Side-chain substitutions in a nanobody against a bacterial thioesterase

The starting design was a nanobody that sat against a patch of a bacterial thioesterase made mostly of loops. All structures and binding outcomes described here were computed, not measured.

Target sequence: MAEYHLVQRVLFQHCDPAGIVFYPRYFEMINATVEQWFADELQYSFAKMHLTEKVGVPTAAIETNFKAPSFLEDRLDFKLQVESIGAKSVNLQLQVSCAAQLRLEAKITLVFVSLQQAVPKSILWPLDLREKFARYQSD

Starting nanobody: EVQLVESGGGLVQPGGSLTLSCAASGFTIDNFNLAWYRQAPGKKRELVAYIFVRGKPNYMKSVKGRFTISRDNAKNSVYLQMNSLRAEDTAVYYCAAHNSLEPLVYWGQGTLVTVSS

Backbone model:
Amino acid sequence: MAEYHLVQRVLFQHCDPAGIVFYPRYFEMINATVEQWFADELQYSFAKMHLTEKVGVPTAAIETNFKAPSFLEDRLDFKLQVESIGAKSVNLQLQVSCAAQLRLEAKITLVFVSLQQAVPKSILWPLDLREKFARYQSD
Amino acid sequence: EVQLVESGGGLVQPGGSLTLSCAASGFTIDNFNLAWYRQAPGKKRELVAYIFVRGKPNYMKSVKGRFTISRDNAKNSVYLQMNSLRAEDTAVYYCAAHNSLEPLVYWGQGTLVTVSS
């Protein structure tokens, strides 16, 4: 299990009037991939984090490179891997492809925070979560 | 008034070449991704070539290596160089400008390309 995949279909809501994905909609789809990865593979849903434990994983940085346009009705494969694991942060590598053609690549930095107070405070990853991240580390 | 006006279409023999031009007026193309689409009789309009704001081109598989899209922001224009033309390239060719800041597309009226012996 060196990588996580989520297939998402491009819907009309994602597109400009000509049926090409308008770039901000990729960020919504990327975030959905991260959320689903946490729920499905890390057994640590955003609901459990926010509603039960009062923690979160806000995005501190994202870098994207657009390689080719995506179209209405495309079935996009969102591939996620862990690039590196910090004490309070994690760097993710994400590639979006359709029929093996690369459409977009991204690098994402998540920070683990406590939400107990009004100002979020970064905190250390639990050891068991660090071990689960390591299963997806590409090298 | 916002306009895209295509030119350079016409009748050409198989294996020939044409250059299509598209001039924009009423807006500047600087913040637009630019495209050529085509529509053959009885077919759906399809993307042929796409060029990002920063000039990175992309092509449909059947035209890659034969067609070249380029942009000239100073002349407010986009071009399609079409080489090694085939009968299946016969279509009305449309210029389009996809706004990079909002989901807005401007269209040209089209120029006919006929590839026939």

Residues are numbered sequentially along each chain, not by an antibody scheme. The nanobody's CDR2 residues Y50, F52, K56 and N58 lay along target residues F66 to P69, with framework residue L47 against target F71. In CDR3, H98 hydrogen-bonded to target D16 and, like Y50, touched target I20, while P103 and V105 together covered target D16, P17, A18 and F22. Each step was compared with the parent sequence, meaning the best design up to that point.

Step 1, F52P+N58G+L101I+E102D, was computed to be strongly unfavorable. In the parent, F52 and N58 lay against target F66 to P69, while L101 and E102 only grazed target F22. The variant could not be placed reliably. Losing the F52 ring was a plausible cause, but the four substitutions could not be separated.

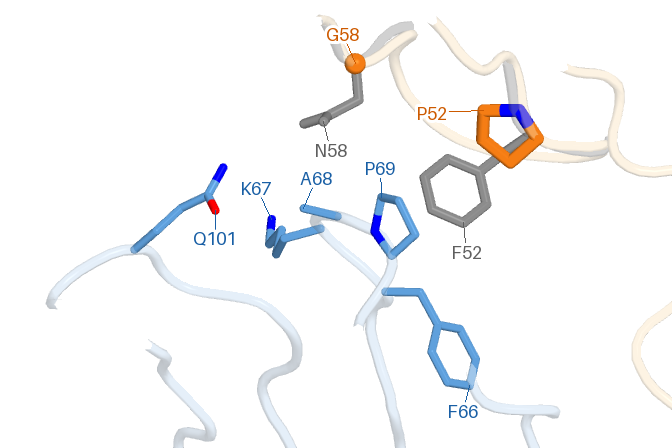
F52P+N58G laid onto the parent's pose near target F66 to P69, with old side chains in gray, new ones in orange and target residues in blue. Only one of the repeated predictions is pictured each time, with dashes for its possible hydrogen bonds; the text goes by what most predictions agree on, which may be fewer bonds.

Step 2, N58W, was expected to enhance affinity and was carried forward. Tryptophan kept the asparagine's contacts with target A68 and P69 and also reached F71. Its broad ring probably suited the nonpolar surface offered by that proline and phenylalanine.

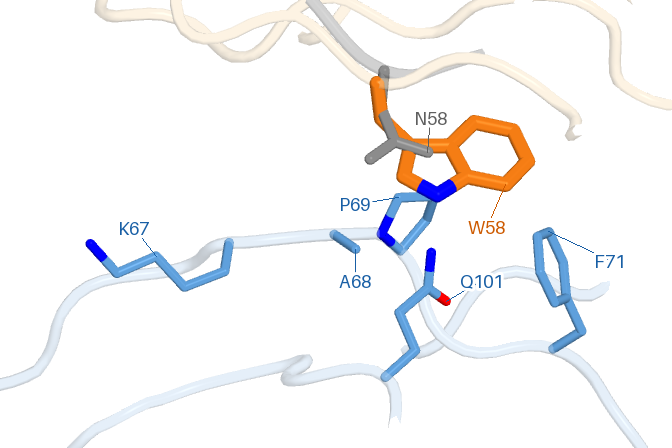
N58W beside target A68, P69 and F71.

In step 3, V105I lowered predicted affinity and was dropped. Isoleucine touched target D16, P17 and A18 just as valine had, but the nanobody's W107 lost its contact with A18. The extra carbon may have disturbed a close fit.

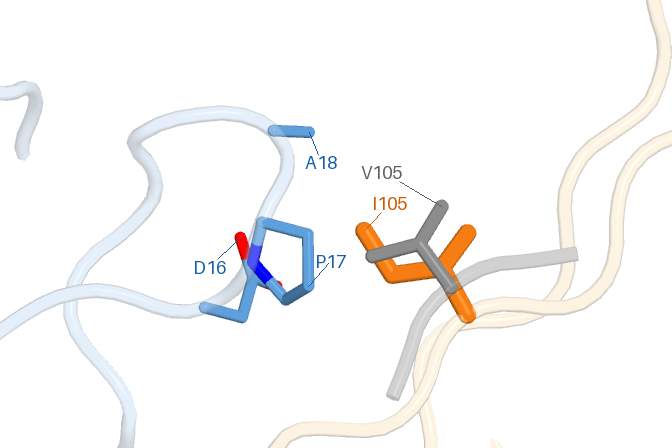
V105I beside target D16, P17 and A18.

With W58L+V105M in step 4, the nanobody was much less likely to bind, by the model. The substitutions altered both the side chain facing target A68, P69 and F71 and the one facing target D16 to A18. No dependable pose emerged, and either change could have been responsible.

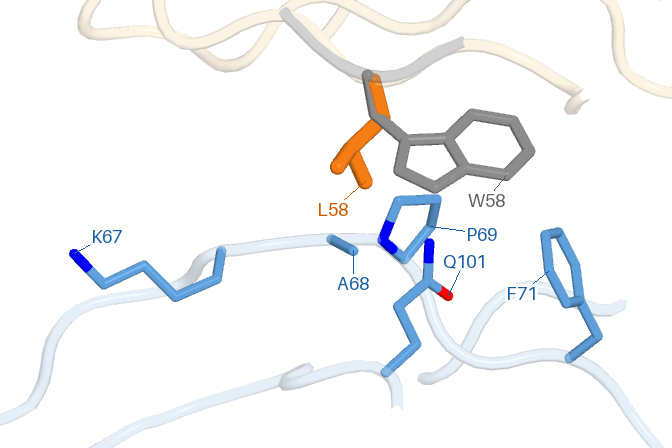
W58L laid onto the parent's pose near target A68, P69 and F71.

Step 5, H98R, had a strongly negative predicted effect. Histidine had hydrogen-bonded to target D16 while resting against I20, whereas the arginine variant had no trustworthy placement. Arginine often pairs well with aspartate, but it may have been too long for this spot.

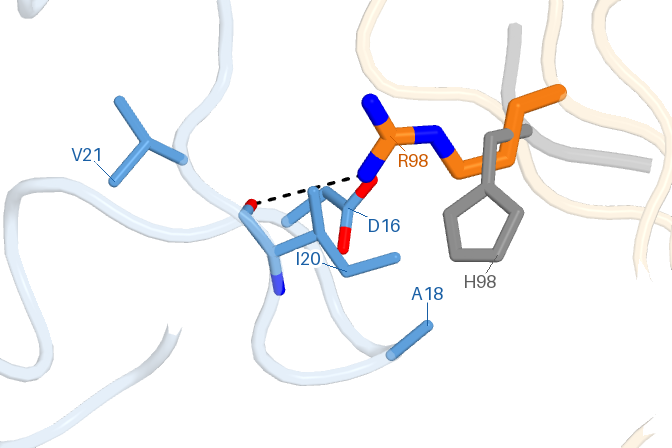
H98R near target D16, A18 and I20.

Step 6, K56N, was computed to be favorable and joined W58 in the parent sequence. Lysine had lain against target K67, whereas asparagine hydrogen-bonded to the backbone of target F66. The gain may have come from that bond, from removing a positive charge next to another, or both.

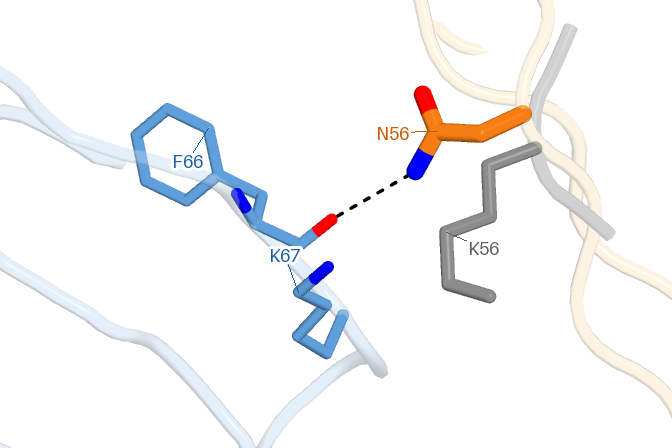
K56N beside target F66 and K67.

Step 7, N56F+S100M+P103Q+L104Y, was expected to reduce affinity and was set aside. F56 gave up the backbone hydrogen bond and leaned on target K67, M100 settled against target Y23, and Y104 lost leucine's faint contact with target P17. Where proline had touched target D16 and F22, Q103 kept F22 and hydrogen-bonded to target R25 and the backbone of C15. The new bonds may not have offset the loss of the old one or of proline's rigidity, though no substitution was tested alone.

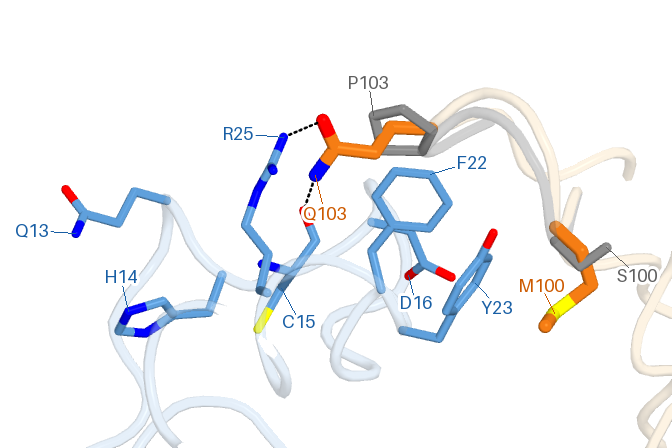
S100M+P103Q among target C15, D16, F22, Y23 and R25.

For N99D+L101E in step 8, predicted affinity was higher, and both substitutions were kept. The pair made CDR3 more acidic, but each position only brushed target F22, before and after. The contacts did not explain the gain.

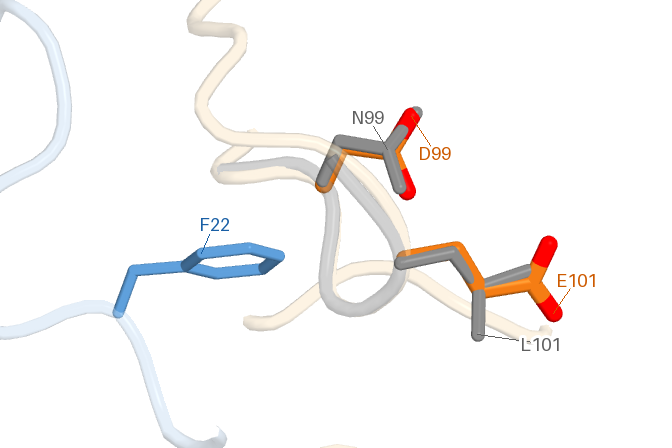
N99D+L101E near target F22.

Step 9, H98F, made binding far less likely in the model, which could not settle on a pose. Phenylalanine kept a ring where histidine had met target I20, but it had no side-chain nitrogen to hydrogen-bond with target D16. A ring alone was apparently not enough.

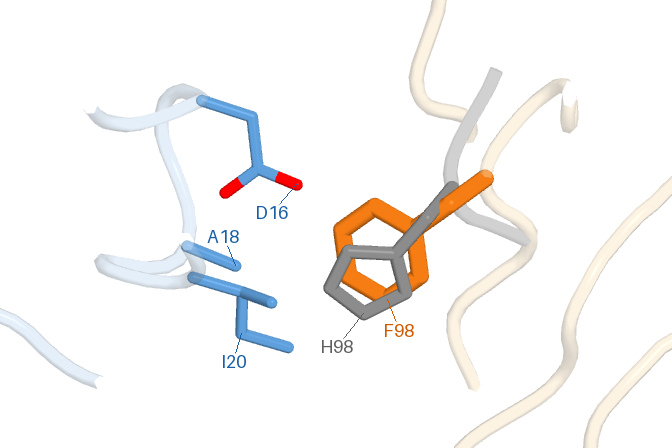
H98F near target D16, A18 and I20.

In step 10, W58I was expected to reduce affinity sharply. Tryptophan had spanned target A68, P69 and F71, and with isoleucine the nanobody's placement became uncertain. A short, branched side chain probably could not cover the same surface, despite being hydrophobic.

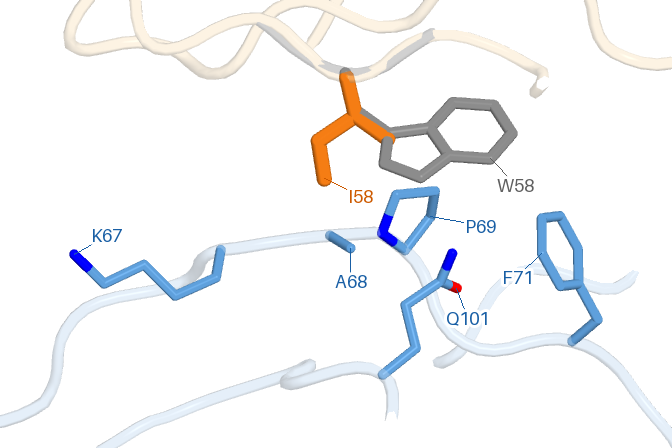
W58I laid onto the parent's pose near target A68, P69 and F71.

Step 11, H98A, was computed to be highly unfavorable. Alanine scarcely reached target D16 and lost both the hydrogen bond and the contact with target I20, although the nanobody's V105 gained contact with target P17. Together with the arginine and phenylalanine results, this suggested that the site needed histidine's combination of compact ring and polar nitrogen.

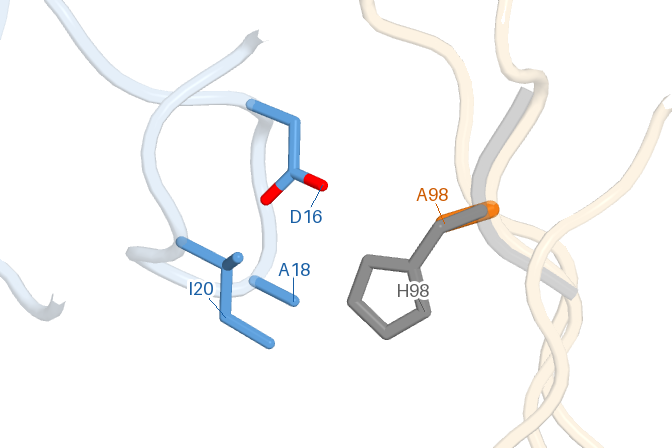
H98A near target D16, A18 and I20.

For step 12, F52D+W58S, the predicted effect was strongly negative. Two aromatic side chains that had covered target F66 to P69 and F71 gave way to small polar ones, and no reliable pose remained. Lost nonpolar packing was the likely reason, though each substitution's share was unknown.

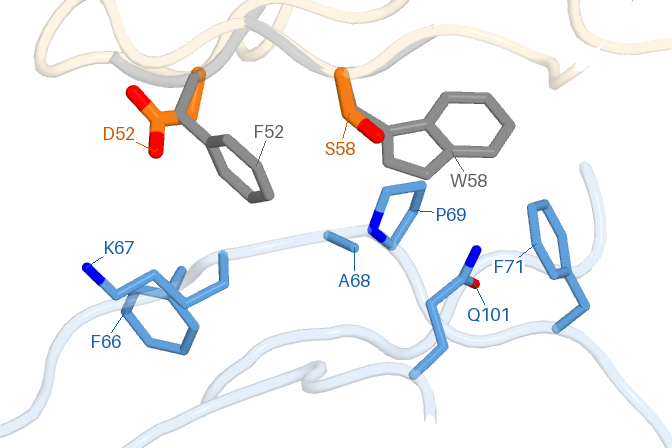
F52D+W58S laid onto the parent's pose near target F66 to P69 and F71.

Step 13, W58M, gave much lower predicted affinity. Methionine still touched target A68 and P69 but missed F71, as the starting asparagine had. This supported the idea that tryptophan's advantage lay in spanning all three.

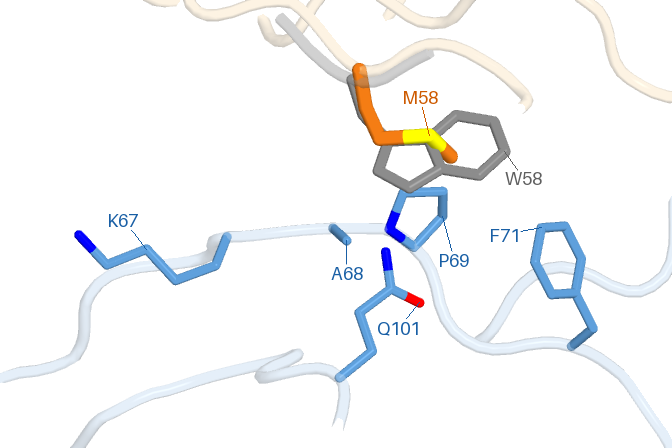
W58M beside target A68, P69 and F71.

Step 14, N31D+R54D+N56W+S100L, had a positive predicted effect and became the parent sequence. W56 replaced asparagine's hydrogen bond to the target F66 backbone with one to the K67 backbone, and also lay against K67. L100 rested on target Y23, which serine had only skimmed. D54 lost arginine's slight contact with target N65, and position 31 made no lasting contact either way. The contacts of W56 and L100 may have helped, as may the added negative charge, but no single substitution could be credited.

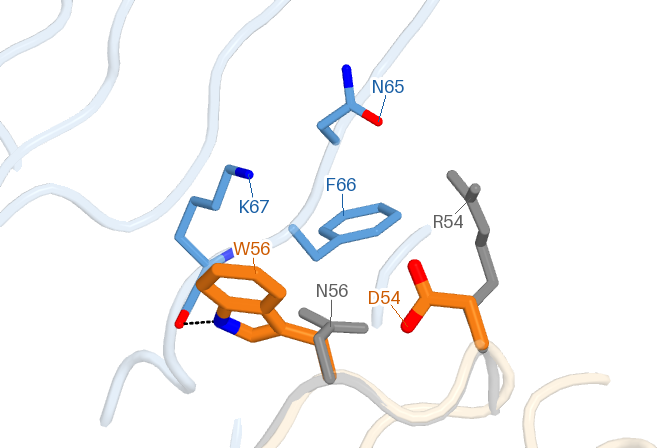
R54D+N56W near target N65, F66 and K67.

In step 15, L100F was computed to be unfavorable, so leucine stayed. Both side chains lay against target Y23, and the nanobody's V105 even gained contact with target A18. The contacts left the decline unexplained.

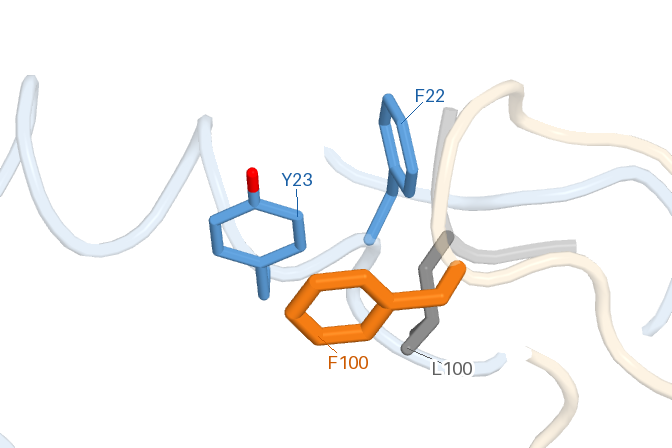
L100F beside target F22 and Y23.

The best design overall came from step 14 and carried N31D+R54D+K56W+N58W+N99D+S100L+L101E relative to the start. Its predicted affinity was far higher than the starting design's, and its interface was modelled with confidence.

Final nanobody: EVQLVESGGGLVQPGGSLTLSCAASGFTIDDFNLAWYRQAPGKKRELVAYIFVDGWPWYMKSVKGRFTISRDNAKNSVYLQMNSLRAEDTAVYYCAAHDLEEPLVYWGQGTLVTVSS

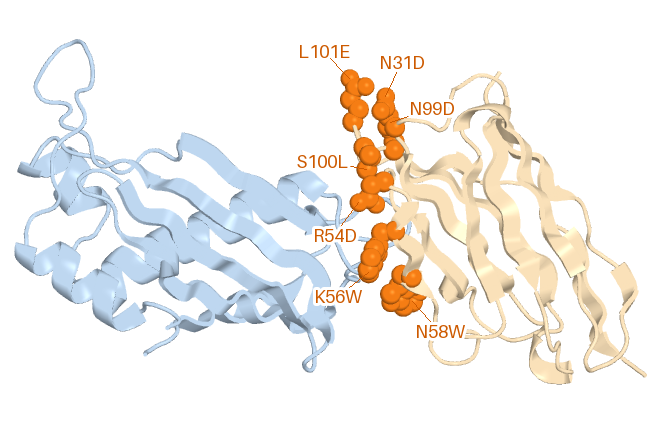
The final complex, with the target in pale blue, the nanobody in pale orange and side chains that differ from the start as orange spheres.

Against this target, the predictions favored an aromatic CDR2 face, with Y50, F52, W56 and W58 covering target F66 to P69, and W58 joining L47 on target F71. They also favored histidine at nanobody position 98, hydrogen-bonded to target D16 and resting on I20. At nanobody position 56, both retained substitutions hydrogen-bonded to the target backbone. Compact nonpolar side chains suited the other CDR3 contacts: L100 on target Y23, P103 on target D16 and F22, and V105 on target D16. Acidic residues away from the main contacts accompanied gains, for unclear reasons. The predictions argued against enlarging V105 or L100, against combinations that removed F52, and most clearly against replacing H98 or trading W58 for a smaller aliphatic side chain.